The target is a NUDIX hydrolase from Micrococcales, a member of an enzyme family that typically cleaves nucleoside diphosphate derivatives. The site is a largely hydrophobic stretch of beta strands, bordered by loop and helix residues.

Target sequence: MDVSFKAVLFDDAGRVLLGTNPRDEWELLGGRADPEDSGPADTITRELVEEAGVPIRVGHLIDIWYYDIPHEGRVAVASYLAHFIGPATLQASHEHSRLAFFSIDELDGLRMPSQYATTIRAAATYLHDRQQKGIQ

The binder is a helical miniprotein of 78 residues, with this starting sequence: MLSPEEREEVRKKIEALAIGIITKGPKGSETARRFAKGVIELVSKGGDEELLRLLKRLEEADEEEEREIVRELLRRVQ

A model of the two together, with the target as the first chain:
């Protein structure tokens, strides 16, 4: 089963980084493993440099789901919370994908599979809960 | 009660379980169940009864149920 490893990246305002794909849909950045990758974190780190020119640190696995793509079959999606290392200065890929930050309340208006929105909300909940961990 | 290091180990094992299931697709359940047995032993020491209940339900889950249980497991260990 092919697995696409995705990063959920929030800026300081709590907006998530998304990019467009060839179907003109918004999606989380990331991709499939290369033979040289040592695991999901290596894959995601490499993909984010390739797609957006940003260094990141990969954190926890947040969500898994299957994406059924018409005429292409099923892709497994595994999404990790990730964090920018330094300023989030974006560079579009050589394929000229658009990159943008969206607030969580904008997600339902995007041309995007709803499971990405579910994943992004789960990641936001995770971060909120960790911020309150010291109270418990 | 689990130490911070033990809690991190449980989280990593549940993440590996989730990847094992999704990587193997509908037929990955046997591999995932073997990993779950080891996780059950560690979780039993911590006393999180709901986490333990979810792991045990996973052993008998069908494919649709399996994915939902894994999502809940991931939420509880975050």
């Amino acid at each position: 089963m092919d697995v696409s490893f995705k990063a959920v990246l929030f800026d300081d305002a709590g907006r998530v980084l998304l990019g467009t794909n060839p179907r003109d849909e918004w999606e989380l950045l990331g991709g499939r493993a290369d033979p040289e990758d040592s695991g999901p974190a290596d894959t995601i780190t490499r993909e984010l440099v390739e797609e957006a020119g940003v260094p990141i640190r990969v954190g926890h696995l947040i969500d898994i789901w299957y994406y059924d793509i018409p005429h292409e079959g099923r892709v497994a999606v595994a999404s990790y919370l990730a964090h920018f290392i330094g300023p989030a200065t974006l560079q579009a890929s050589h394929e000229h994908s658009r990159l943008a930050f969206f607030s969580i309340d904008e997600l339902d208006g995007l041309r995007m599979p709803s499971q990405y929105a579910t994943t992004i909300r789960a990641a936001a909940t995770y971060l909120h809960d960790r911020q309150q961990k010291g109270i418990q | 009660m689990l130490s911070p290091e033990e809690r991190e180990e449980v989280r990593k094992k549940i993440e590996a379980l989730a990847i094992g299931i999704i990587t193997k697709g509908p037929k990955g359940s046997e591999t995932a169940r073997r990993f779950a047995k080891g996780v059950i032993e560690l979780v039993s020491k911590g006393g999180d009864e709901e986490l333990l209940r979810l792991l045990k339900r996973l052993e008998e889950a069908d494919e649709e149920e399996e994915r939902e249980i894994v999502r809940e497991l991931l939420r509880r260990v975050q």

Binder helices 1 and 4 lie against the target segment from H60 to Y66, which offers nonpolar side chains, accessible backbone groups and the acidic D63. All structures and outcomes here come from computer prediction, and none is measured. Each mutant alters the binder and is compared with the working design, the best sequence up to that point.

## Mutant 1: R11T

R11T ranks worse than the starting design. In helix 1, binder R11 lies against target H60 and forms a hydrogen bond with it. Threonine is probably too short to do the same, although the mutant cannot be placed on the target reliably enough to tell.

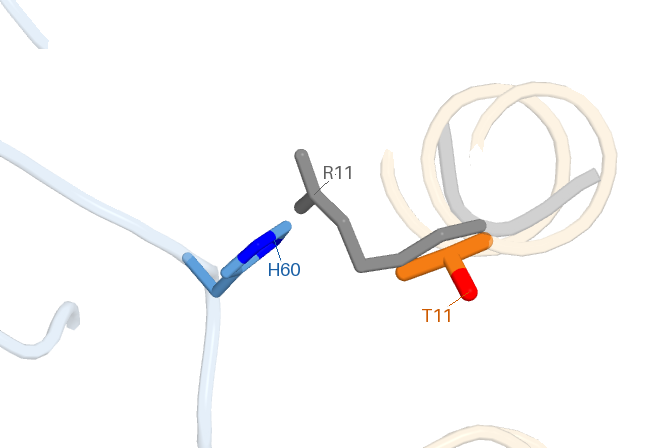
R11T beside target H60, with the old side chain in gray, the new one in orange and the target in blue. In every panel, a dashed line is a polar contact in that particular model; the text follows the consensus of the predictions, so the two can differ.

## Mutant 2: T23V + R67K

T23V + R67K is a large predicted loss. Beforehand, binder T23 only grazes target M1 and V3, while binder R67, in helix 4, rests on target Y66. Valine removes a hydroxyl, and lysine lacks the flat guanidinium group that suits an aromatic neighbor. The mutant's placement is uncertain, and either change could be responsible.

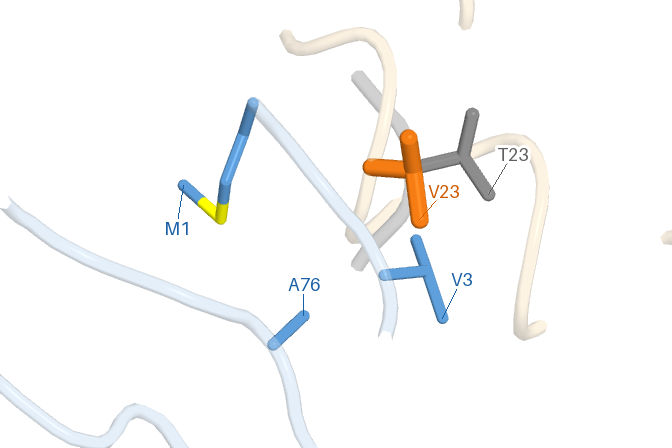
T23V with target M1, V3 and A76.

## Mutant 3: E15T

E15T comes out far behind in the prediction. Binder E15, in helix 1, touches target L61 and hydrogen bonds to its backbone. No dependable arrangement emerges for the mutant, but a short side chain branched at the beta carbon may both reach less well and weaken the helix.

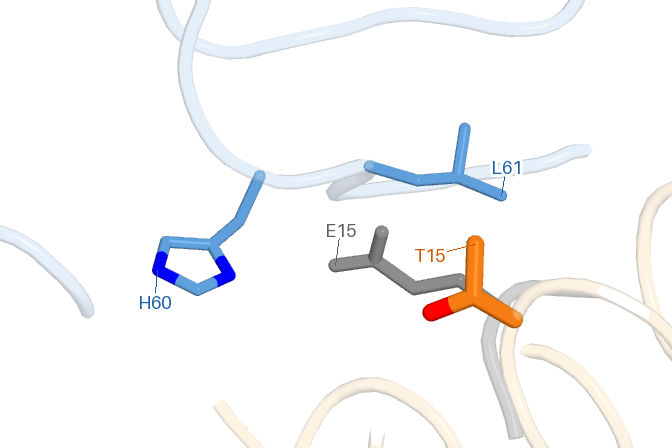
E15T near target H60 and L61.

## Mutant 4: R67F

R67F is predicted to stabilize the complex and enters the working design. Where arginine meets only target Y66, phenylalanine spreads across target I64, W65 and Y66. Covering this hydrophobic patch with a nonpolar ring appears to outweigh the contacts given up elsewhere, those of binder I22 with target Y66 and binder V70 with target I64.

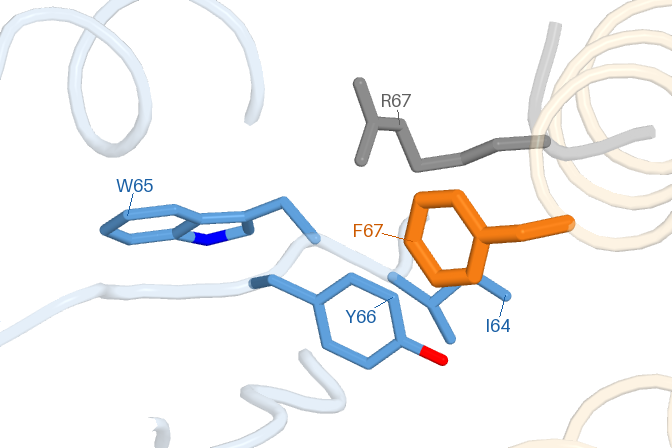
R67F against target I64, W65 and Y66.

## Mutant 5: R11A

R11A gives a poorer predicted binder. In the working design, binder R11 still leans on target H60, whereas alanine makes no lasting contact. Because alanine is favorable in helices, the result points to lost reach as the cause, an explanation that also fits threonine.

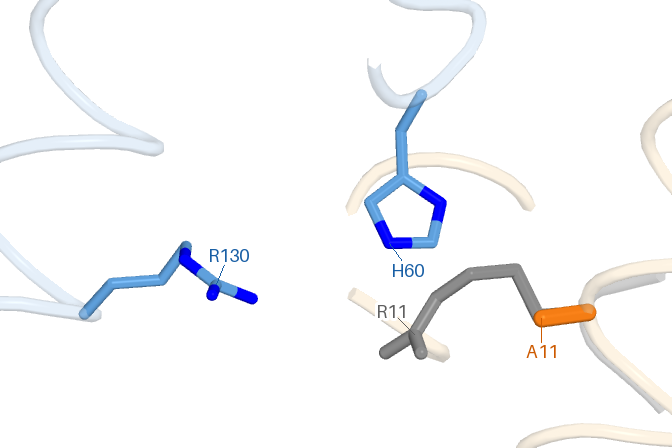
R11A with target H60 and R130.

## Mutant 6: E15N

E15N ranks worse. Asparagine touches target L61 and hydrogen bonds to its backbone, while binder E15 shows only the packing contact in the current model. The contacts therefore do not explain the loss. Glutamate's charge or its greater preference for a helix may matter.

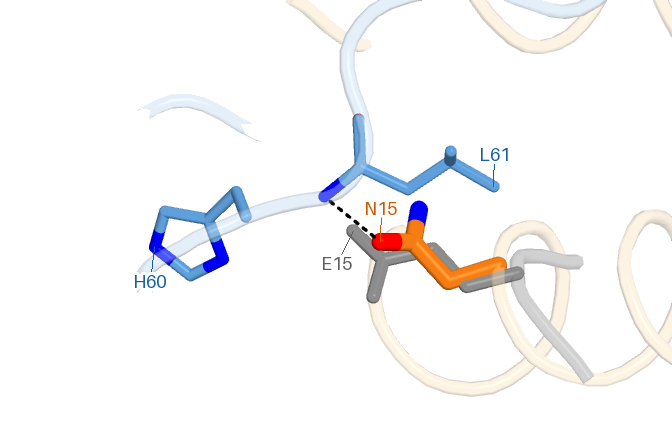
E15N beside target H60 and L61.

## Mutant 7: A18I

A18I leaves the ranking about the same, so alanine stays. In helix 1, binder A18 sits against target I64, but the larger isoleucine only brushes target L61 and I64.

Neighboring contacts rearrange. Binder I19 trades target L61 for F5 and P40, and binder T23 settles on target V3. Meanwhile binder I22 leaves target A76, and binder R71 loses a hydrogen bond to target Q115. These shifts may roughly cancel.

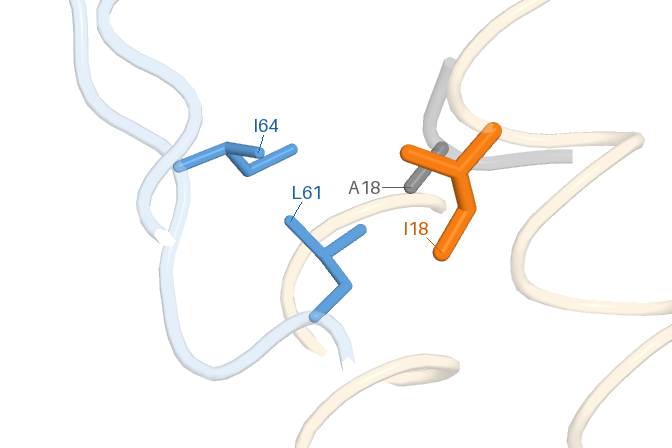
A18I near target L61 and I64.

## Mutant 8: F67I

F67I comes out ahead in the prediction and is carried forward. Isoleucine covers target I64, W65 and Y66, just as phenylalanine does. In addition, binder V70 regains target I64, and binder Q78 recovers a hydrogen bond to the backbone of target I62. The smaller hydrophobic side chain plausibly lets helix 4 seat more closely.

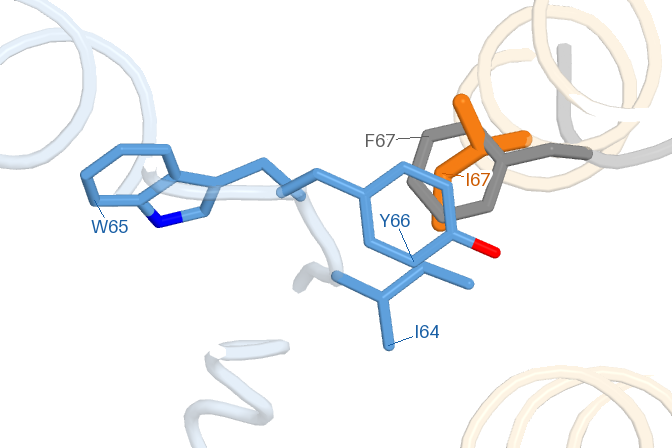
F67I against target I64, W65 and Y66.

## Mutant 9: E64K

E64K is about neutral in the prediction and is not kept. Binder E64, in helix 4, forms a salt bridge with target R74, whereas lysine finds no steady partner. Binder I22, however, regains target Y66. Either this compensates or the bridge contributes little, as is common for charge pairs exposed to water.

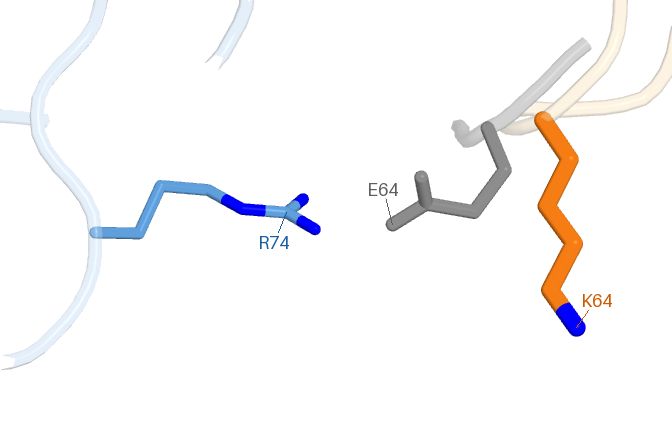
E64K beside target R74.

## Mutant 10: A18K + R75H

A18K + R75H is predicted to destabilize the complex severely. In the working design, binder A18 contacts target I64, and binder R75, in helix 4, scarcely reaches target T118. Burying a lysine charge beside a hydrophobic strand could be costly. The mutant has no reliable placement, however, and the histidine's share cannot be separated.

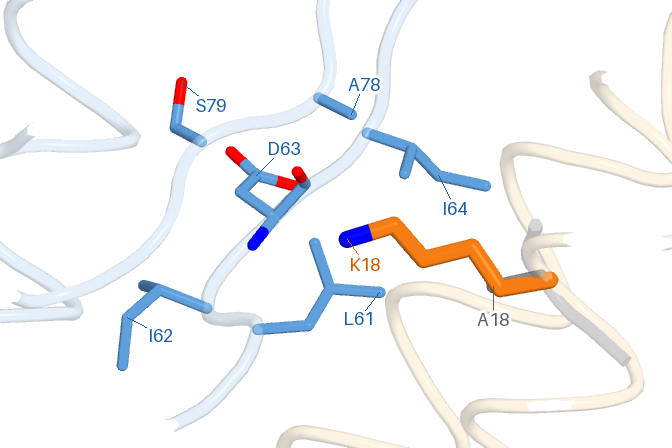
A18K laid onto the earlier design's pose, with target L61 through I64, A78 and S79.

## Mutant 11: T23V + I67R

T23V + I67R ranks far worse. Before the changes, binder T23 lightly touches target V3, and binder I67 covers target I64, W65 and Y66. The new contacts cannot be assigned with confidence. Restoring arginine probably undoes the gains of mutants 4 and 8, though valine may add a penalty of its own.

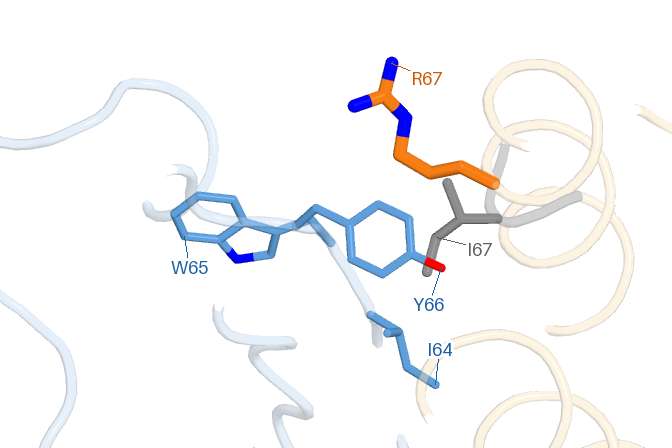
I67R with target I64, W65 and Y66.

## Mutant 12: Q78M

Q78M ranks about level with the working design, which retains glutamine. Binder Q78, the terminal residue, hydrogen bonds to the backbone of target L61 and I62 and rests against target I62 and Y126. Methionine preserves the packing without the bonds, suggesting that they are dispensable when a nonpolar side chain of similar length fills the space.

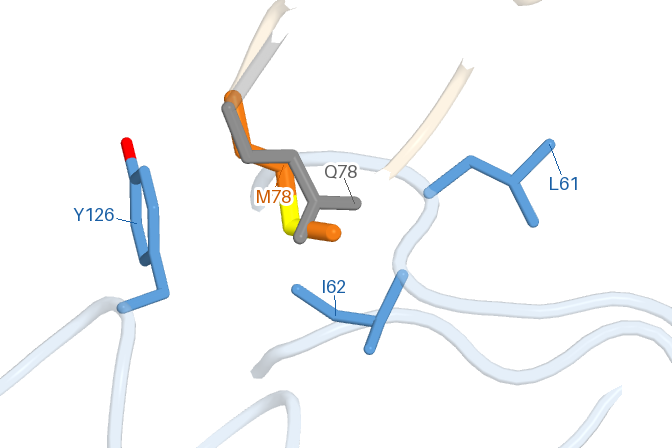
Q78M near target L61, I62 and Y126.

## Mutant 13: L74Y

L74Y makes a much poorer predicted binder. Binder L74, in helix 4, nestles against target L61 and D63 in the middle of the site. The prediction does not settle on a position for the mutant. A likely reason is that tyrosine's long, rigid ring cannot fit the space that leucine occupies.

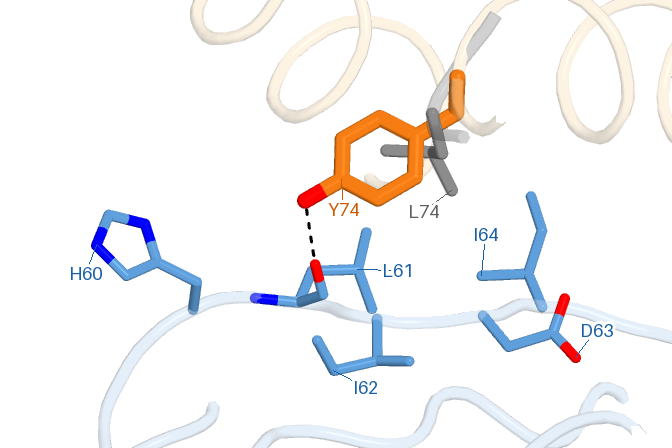
L74Y along target residues H60 through I64.

## Mutant 14: L51M + V70L

L51M + V70L is a predicted gain, and both changes join the working design. Binder position 51, in helix 3, makes no persistent target contact with either side chain. Binder position 70, in helix 4, meets target I64 before and after.

Elsewhere, binder I22 picks up target Y66, binder T23 forms a hydrogen bond with target M1 through their backbones, and binder K24 lies against the same methionine. Binder A18 loses target I64. Leucine's longer reach and stronger helix preference make V70L the more obvious contributor, but neither change is tested alone.

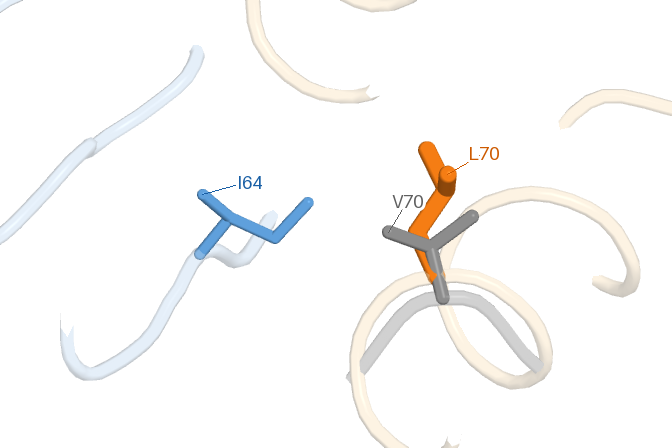
V70L against target I64.

## Mutant 15: T23V + I67K

T23V + I67K falls far behind in the prediction. Binder V23 only skims target M1 and V3, without the backbone bond of T23. Binder K67 keeps target Y66 but abandons I64 and W65, and brings its positive charge near target R74.

Also lost are the contact of binder K24 with target M1, the salt bridge from binder E63 to target R74, and the hydrogen bond from binder E66 to target Y66. Repulsion and reduced hydrophobic cover are plausible causes, although the effect of T23V remains unresolved.

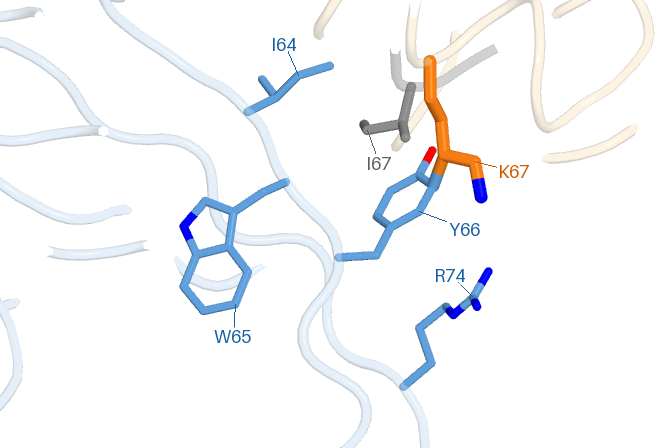
I67K with target I64, W65, Y66 and R74.

## Mutant 16: R71E

R71E is predicted to destabilize the complex. Binder R71, in helix 4, forms a salt bridge with target D63, lies against target I64, and hydrogen bonds to that residue's backbone and to target Q115. Glutamate makes only glancing contact with target I64 and W65.

Binder E63 gains target Y66, but binder I22 loses it, and the bond from binder T23 to target M1 disappears. The loss probably reflects a carboxylate's inability to donate hydrogen bonds or pair with aspartate.

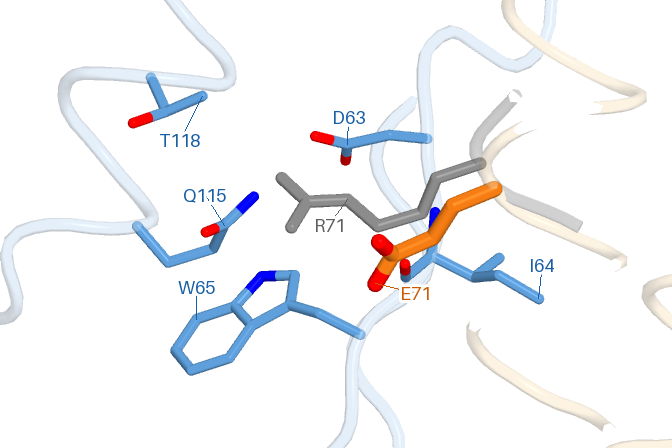
R71E among target D63, I64, W65, Q115 and T118.

## Mutant 17: R71Y

R71Y brings a large predicted loss. Tyrosine rests on target D63 but replaces neither arginine's salt bridge nor its hydrogen bonds. Binder I22 also parts from target Y66, and binder T23 and K24 from target M1. The bulky ring may disturb the seating of the binder as well as removing its polar anchor.

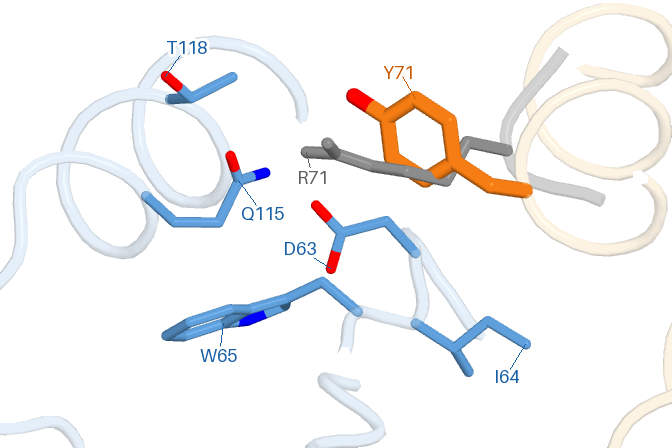
R71Y among target D63, I64, W65, Q115 and T118.

## Mutant 18: E15I

E15I ranks far worse. Isoleucine still touches target L61, but its side chain cannot make the backbone hydrogen bond that binder E15 forms in this working design. Binder T23 and K24 release target M1, while binder E63 gains target Y66. Both isoleucine and threonine incur large losses here, so beta branching may be especially unwelcome.

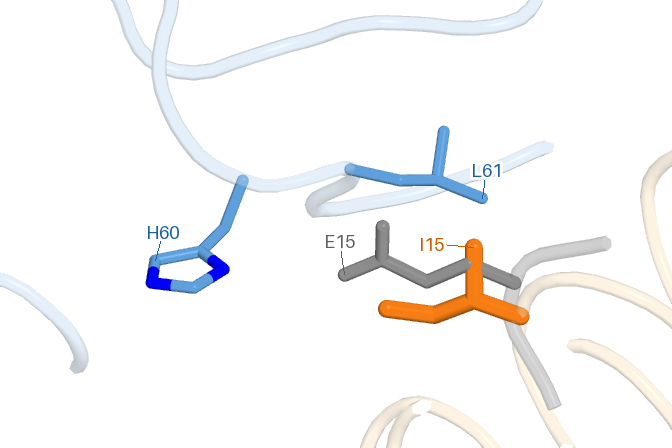
E15I beside target H60 and L61.

## The final design and what the target favors

The best design carries L51M + R67I + V70L relative to the start. It ranks far better than the starting design, and its interface is predicted with confidence.

Final sequence: MLSPEEREEVRKKIEALAIGIITKGPKGSETARRFAKGVIELVSKGGDEEMLRLLKRLEEADEEEEIEILRELLRRVQ

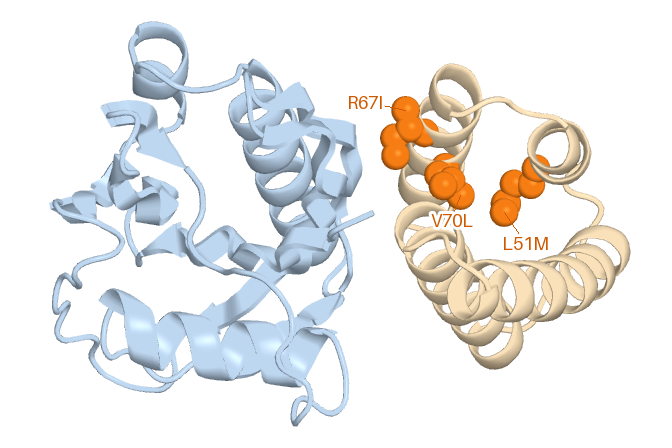
The final complex, with the target in pale blue, the binder in pale orange and the side chains that differ from the start as orange spheres.

The predictions favor aliphatic side chains along binder helix 4. At position 67, facing target I64, W65 and Y66, isoleucine is preferred to phenylalanine, and phenylalanine to arginine. Leucine suits binder position 74 and, in company with M51, position 70. Binder I19 and I22 extend the modelled hydrophobic surface from helix 1, though neither is varied.

Around this core, the predictions favor long, charged side chains: binder R71 for target D63 and the adjacent backbone, binder E15 for target L61, and binder R11 for target H60. Binder positions 18, 64 and 78 each tolerate the one change tested alone.

On the same evidence, a binder should avoid short side chains at 11, shorter or beta-branched ones at 15, an acid at 71, and tyrosine at 71 or 74. Positive charge at 67 is also disfavored, while lysine at 18, valine at 23 and histidine at 75 are suspect only from paired changes.